# Changing a minibinder against a Helcococcus PTS EIIB protein

The target was the PTS EIIB type-1 domain-containing protein from Helcococcus.

Target sequence: MFFELFGRKSIIEKINIADLVSSLGGKENILSHEICSSRIRITILKSSDFNEQMLKKCNLPGYSLPEDNKVHLIIGPDVSKFYEKLKCYI

Starting binder sequence: SSSDQVEMYDDEEIEEYGEWIEKLMKENGAETFEEYQNSDDWKDLSDDAKDFLIKVYRRYLAIEAKKQS

Structure prediction before any mutation:
């Protein structure tokens, strides 16, 4: 039963938030975060603490890296629901 | 990557994500997916994000075309 529920989880439920926050260098490395209709925009303090290989393994639909210290998370239509969950970790 | 999982999405999920992609296109001043692919926003996307968007939108257009028939 529990495995059946996991096997049919929505896309945002498959995202590993703990690993996502670690890939950004931990919550103390997050300077700001904001939501818009298409994505979550994160600014980090030390770009050297960013781990893109770990980010790739978090099961996100996608991301963009417009600048060295900016990571934009591409979530999809459930971005608001995901953002509420993410805020519990940062 | 999430692009590998797109084949497992049902038509309702594809519709929801396709409509979201059209909103993303409009936010970037693009009327077509090809125009969006030429935008600065597209250029900054990871390869995984590009693959995800291409796979979802291709299926979305196929579903929408069936509604026209």

All structures and binding effects described here were predicted by computer, and none was measured in a laboratory.

1. L24->A + D41->E + L45->M ranked far lower than the starting design, which remained the running best. Originally, the binder's L24 rested against target S38, L45 lay on target I74, and D41 formed a salt bridge with target R39. The mutant could not be placed reliably on the target, so the loss could not be traced to any one of these contacts.

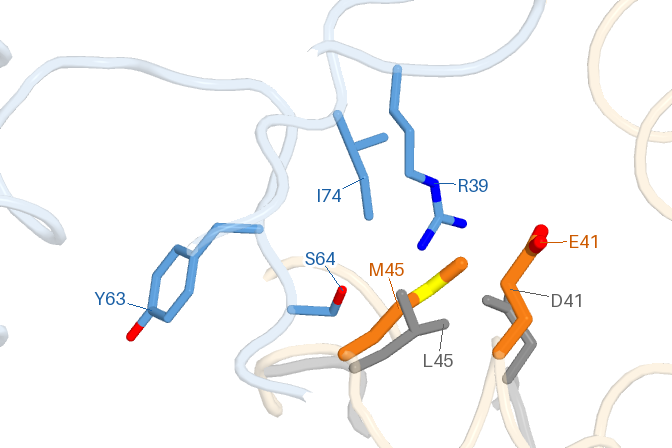
D41->E + L45->M, overlaid on the earlier pose, with old side chains in gray, new ones in orange, and target R39, Y63, S64 and I74 in blue. Dashes in these pictures mark polar contacts in a single prediction; some don't hold up in repeat predictions, and the text doesn't count them.

2. With L24->K + A49->R, predicted affinity fell sharply, and no dependable binding pose emerged. The binder's A49 had sat against target G62, and L24 against target S38. A glycine lets a partner approach the backbone closely, so a long, charged arginine may have had no room there, although the lysine could also have been responsible.

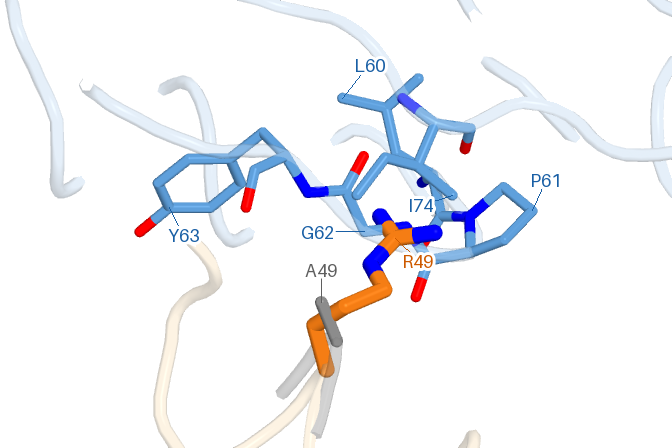
A49->R, overlaid on the earlier pose, with target L60, P61, G62, Y63 and I74.

3. D44->H came out far ahead in the prediction and became the running best. In the binder's fourth helix, D44 had touched target P66 and made a backbone hydrogen bond with target L65. The histidine lay against target Y63 instead, and the pose shifted. Binder D40 gained hydrogen bonds to target S64 and L65, and binder E27 a salt bridge to target R41, while some packing on target I11 and S38 was lost. A largely neutral ring probably suited this uncharged stretch better than a carboxylate did.

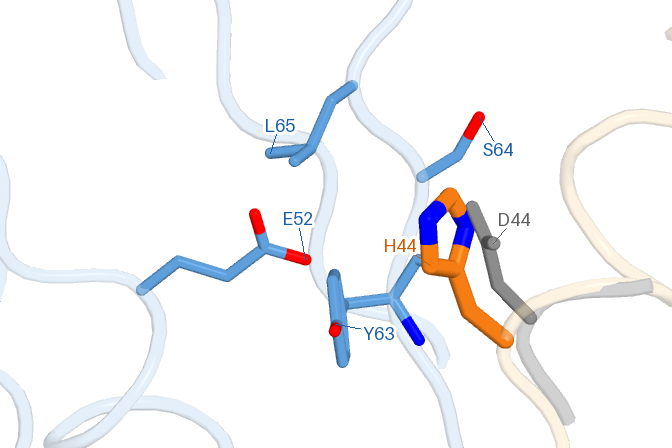
D44->H, with the old binder overlaid on the new pose, beside target E52, Y63, S64 and L65.

4. S2->P + M8->N + Y9->F ranked lower than the running best. In the binder's first helix, M8 had packed against target F2, a contact that the shorter, polar asparagine did not keep. Positions 2 and 9 had no lasting partner before or after. Losing the nonpolar contact may have mattered, even though binder E27 gained hydrogen bonds to target S37 and S38.

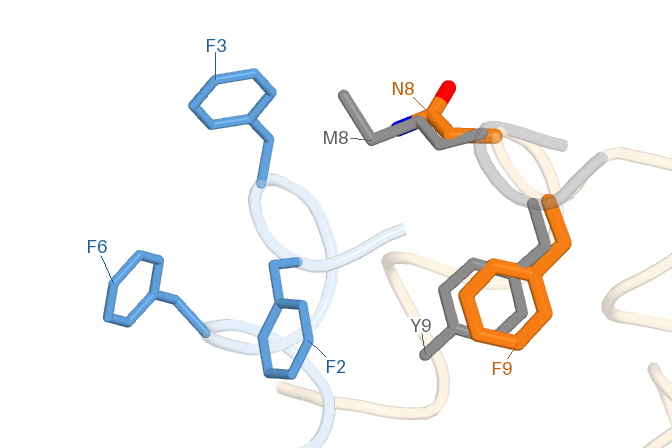
M8->N + Y9->F, with target F2, F3 and F6.

5. E27->A + D40->N + D41->L was much less likely to bind, by the model, which found no trustworthy placement for it. The binder's E27 and D41 had formed salt bridges with target R41 and R39, respectively, and D40 had hydrogen-bonded to target S64 and L65. Stripping these acids together plausibly left the target's arginines without charge partners.

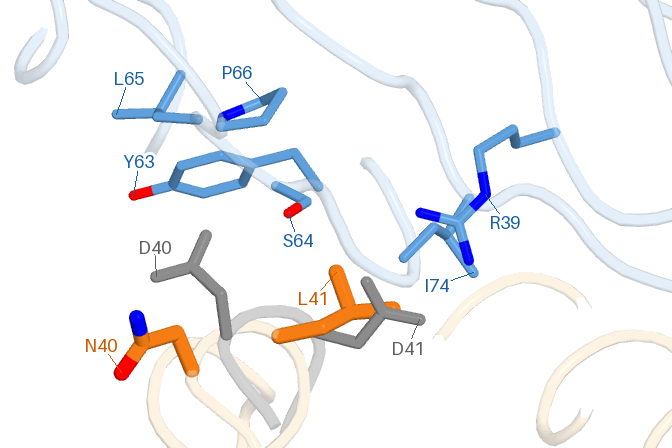
D40->N + D41->L, overlaid on the earlier pose, with target R39, S64, L65 and I74.

6. Y17->D + N28->R + H44->I was expected to reduce affinity greatly, and its pose was uncertain. The binder's Y17 had lain against target R8 and P77, and H44 against target Y63, while N28 only grazed target R39. The mutant removed both rings and put a positive charge near a target arginine, any of which could have hurt.

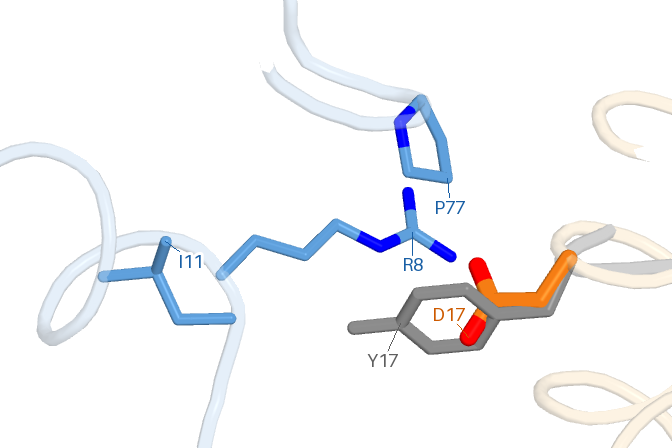
Y17->D, overlaid on the earlier pose, with target R8, I11 and P77.

7. Y9->F alone came out behind in the prediction. The tyrosine, in a binder loop, had no stable contact with the target. The phenylalanine, which lacks the hydroxyl, settled against target G7, and binder E27 gained a salt bridge with target R39. These added contacts did not explain the decline.

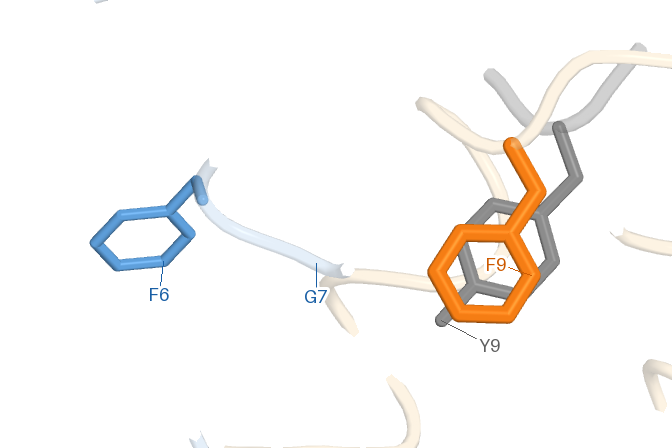
Y9->F, with target F6 and G7.

8. With S2->P + E16->Y + S39->T, predicted affinity rose, and this mutant became the running best. In the binder's second helix, E16 had made a salt bridge with target R8 but also sat near the like charge of target D78. Tyrosine gave up the bridge, stayed against target P77 and hydrogen-bonded to target D78. The binder's P2 now touched target I11 and its L45 met target I74, while T39 had no lasting partner. Relief of repulsion and added nonpolar packing were both plausible causes, but they could not be separated.

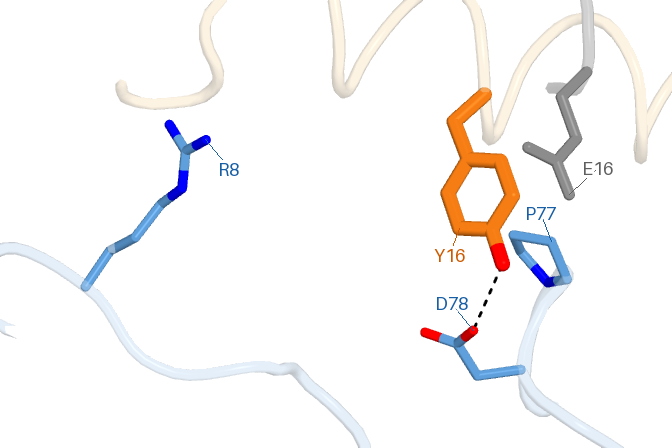
E16->Y, with target R8, P77 and D78.

9. Q5->R + L24->A + N28->H ranked far lower. The binder's Q5 had held no steady contact, whereas arginine brought a positive charge close to target K14, and binder P2 lost its hold on target I11. Positions 24 and 28 only brushed the target around S38 and R39, before and after. Repulsion at the first helix may have contributed, as may the loss of the leucine's bulk.

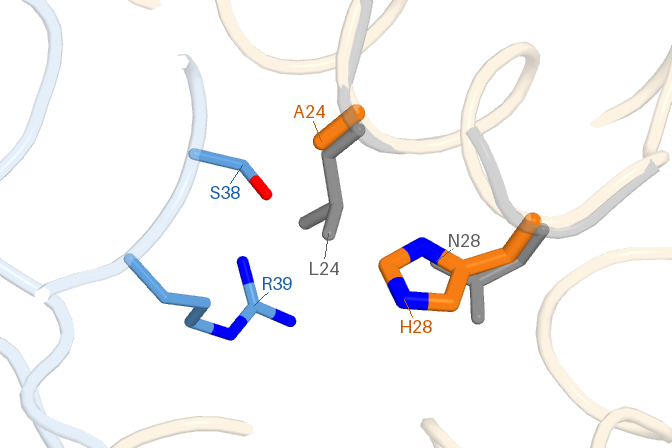
L24->A + N28->H, with target S38 and R39.

10. Y9->F + D10->S was expected to enhance affinity and was carried forward as the running best. Neither loop residue had engaged the target consistently. Now the binder's F9 packed against target I11, a natural nonpolar partner, while S10 remained free. Because Y9->F alone had ranked lower in an earlier design, any benefit from it apparently depended on the neighboring serine or on the changes adopted in between.

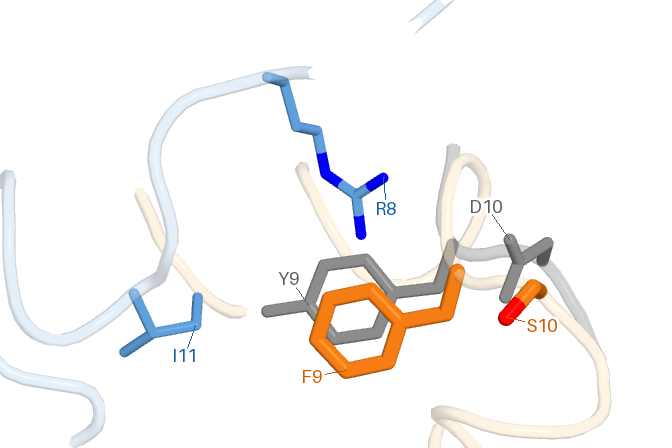
Y9->F + D10->S, with target R8 and I11.

11. L45->M left predicted affinity about the same, so the running best kept its leucine. Both side chains reached from a binder loop onto target I74, although in the mutant, binder W20 lost a hydrogen bond to the backbone of target G76. The site seemed to accept either nonpolar side chain of roughly this size.

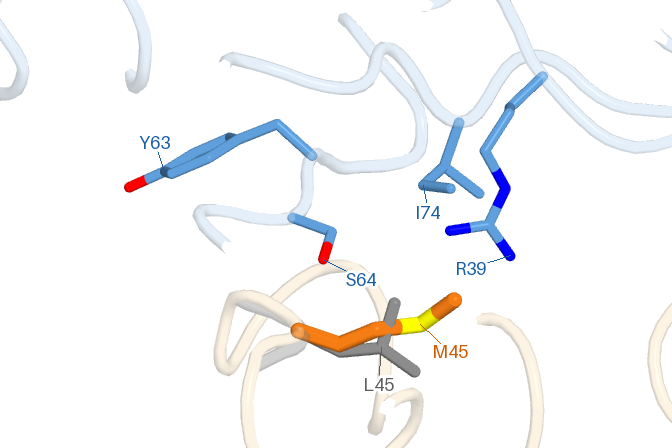
L45->M, with target R39, Y63, S64 and I74.

12. D41->E made binding less likely, by the model. The glutamate preserved the salt bridge with target R39 and added packing against it. However, binder W20 lost its hydrogen bond to the backbone of target S37, and the backbone of binder H44 lost one to target S64. The extra methylene may have maintained the charge pair at the expense of the surrounding fit.

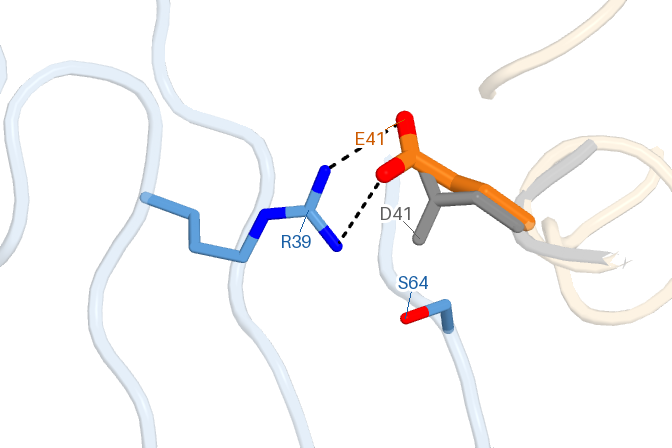
D41->E, with target R39 and S64.

13. Q5->V ranked about level with the running best and was not kept. By this stage the binder's Q5 lay along target K14 and hydrogen-bonded to it, whereas valine only skimmed target R8 and K14. Binder Y17 and F52 gained contact with target I11. Either that packing compensated, or the hydrogen bond was worth little, as is common where water competes for polar groups.

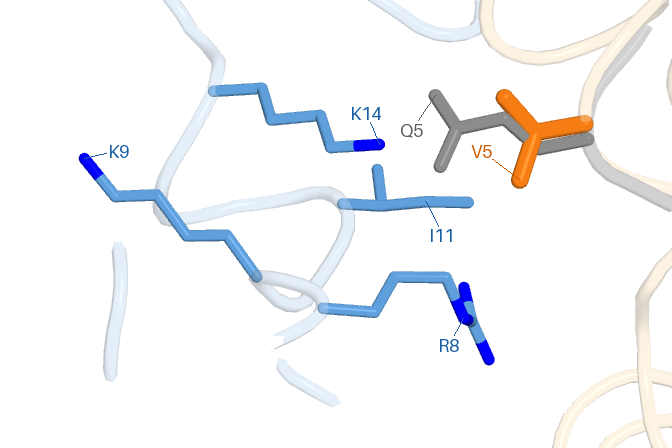
Q5->V, with target R8, K9, I11 and K14.

14. H44->M + A49->Q + F52->N fell far behind in the prediction, with no reliable pose. The binder's H44 had contacted target S64, L65 and P66, while A49 and F52, in the fifth helix, covered target G62 and P61. All three changes thus struck one continuous stretch of the target. Crowding at the glycine and the loss of rings against the prolines were possible causes.

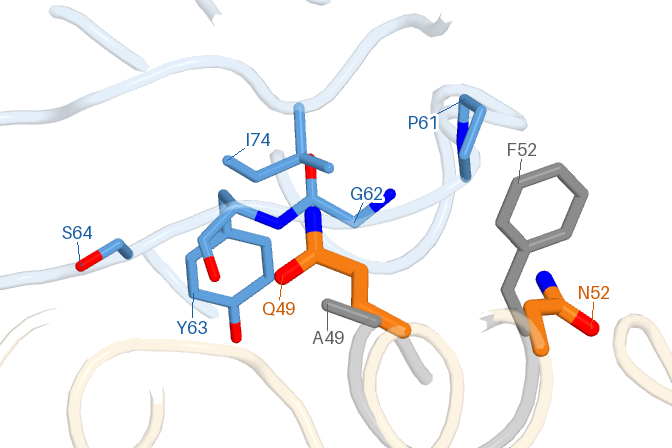
A49->Q + F52->N, overlaid on the earlier pose, with target P61, G62, Y63, S64 and I74.

15. With Y16->A + L24->M + E64->M, predicted affinity was essentially unchanged, and the running best stood. The binder's A16 still touched target P77 but lost the tyrosine's contacts with target D78. Its M24 packed on target S38 as leucine had, and position 64 stayed out of the interface. Unless the methionines compensated, the tyrosine was dispensable, suggesting that avoiding an acid near target D78 mattered more than bonding to it.

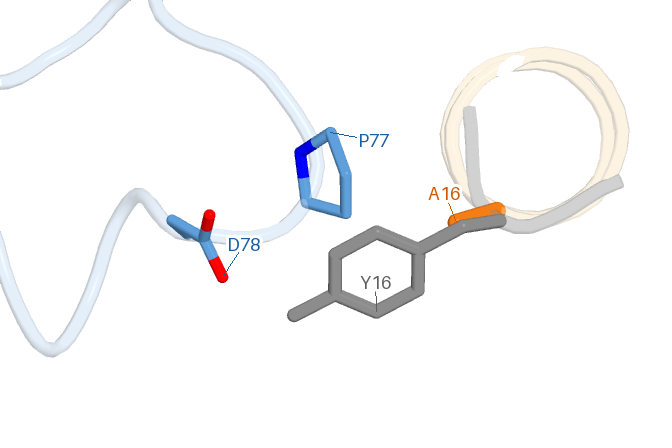
Y16->A, with target P77 and D78.

16. P2->F + E13->K + A49->N caused a large fall in predicted affinity. The binder's P2 had nestled among target I11, N59, L60 and P61, and phenylalanine retained only the first of these. Reversing the charge at binder position 13 removed a salt bridge with target R8. Binder N49 moved from target G62 to target P61, hydrogen-bonding to its backbone, and the pose shifted. The new polar contacts evidently did not make up for what was lost.

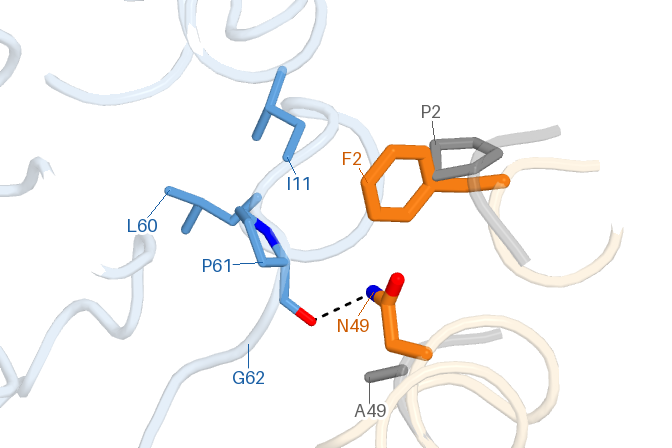
P2->F + A49->N, with the old binder overlaid on the new pose, beside target I11, L60, P61 and G62.

17. M8->Y + L45->Q ranked far below the running best. The binder's M8 had hardly reached target R8, and Y8 made a backbone hydrogen bond to it. Its Q45 left target I74 for target G62, the pose shifted, and binder P2 came away from target N59, L60 and P61. A polar amide was probably a poor cover for isoleucine, though the tyrosine may have shared the blame.

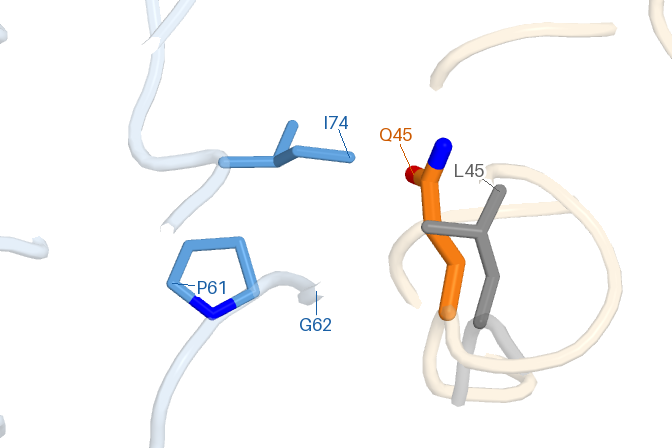
L45->Q, with the old binder overlaid on the new pose, beside target P61, G62 and I74.

18. N28->W + D41->E + S46->A was far less likely to bind, by the model. The binder's A46 kept the backbone pairing with target Y63 but lacked the hydroxyl that had made a further hydrogen bond there. Its E41 kept the salt bridge with target R39, which W28, like the asparagine, scarcely touched. Binder W20 lost its bond to target S37, and L24 its packing on target S38. D41->E had been unfavorable alone, and the missing hydroxyl may have deepened the loss.

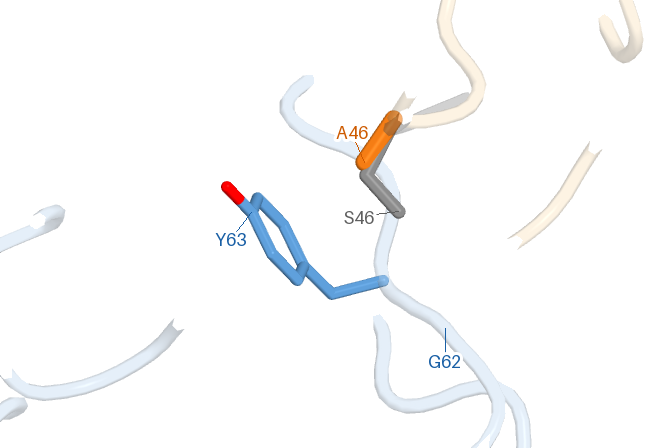
S46->A, with target G62 and Y63.

The best design overall was mutant 10, which carried S2->P + Y9->F + D10->S + E16->Y + S39->T + D44->H. It ranked far higher than the starting design, and its interface was predicted with confidence.

Final binder sequence: SPSDQVEMFSDEEIEYYGEWIEKLMKENGAETFEEYQNTDDWKHLSDDAKDFLIKVYRRYLAIEAKKQS

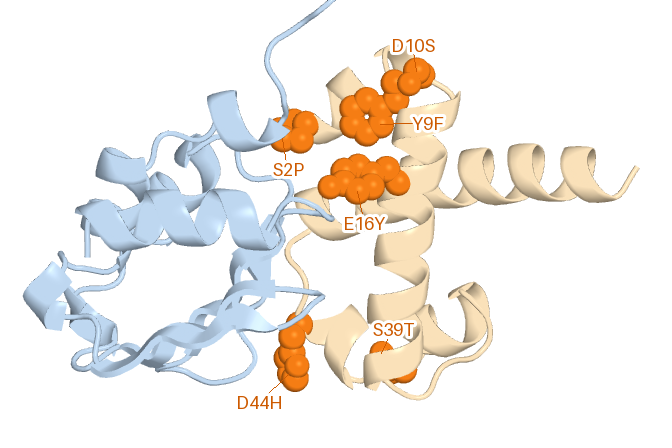
The whole final complex, with the target in pale blue, the binder in pale orange, and side chains that differ from the start as orange spheres.

Along the target stretch from P61 to P66, the predictions favored a close fit. Histidine at binder position 44 was the only change to give a large gain on its own. Nearby, position 45 suited a nonpolar leucine or methionine against target I74, and position 41 suited aspartate over the longer glutamate opposite target R39. Evidence from combined changes also favored keeping the binder's S46 bonded to the backbone of target Y63, its small A49 against target G62, and its aromatic F52 on target P61.

In the binder's second helix, the favored design laid Y17 and W20 over target G76 and P77, although W20 itself was never varied. It also kept an acid at position 13 for target R8, an uncharged residue at 16 near target D78, a sizable nonpolar residue at 24, and E27 hydrogen-bonded to target S37 and S38. Toward the binder's N terminus, P2 and F9 covered target I11, with F9 favored only in a design that also carried S10.

The predictions disfavored mutants that put positive charge near target R8, K14 or R39, stripped the acids facing the target's arginines, enlarged binder A49 or made binder position 45 polar. These warnings all came from combined changes, so the blame on any single residue remained an inference.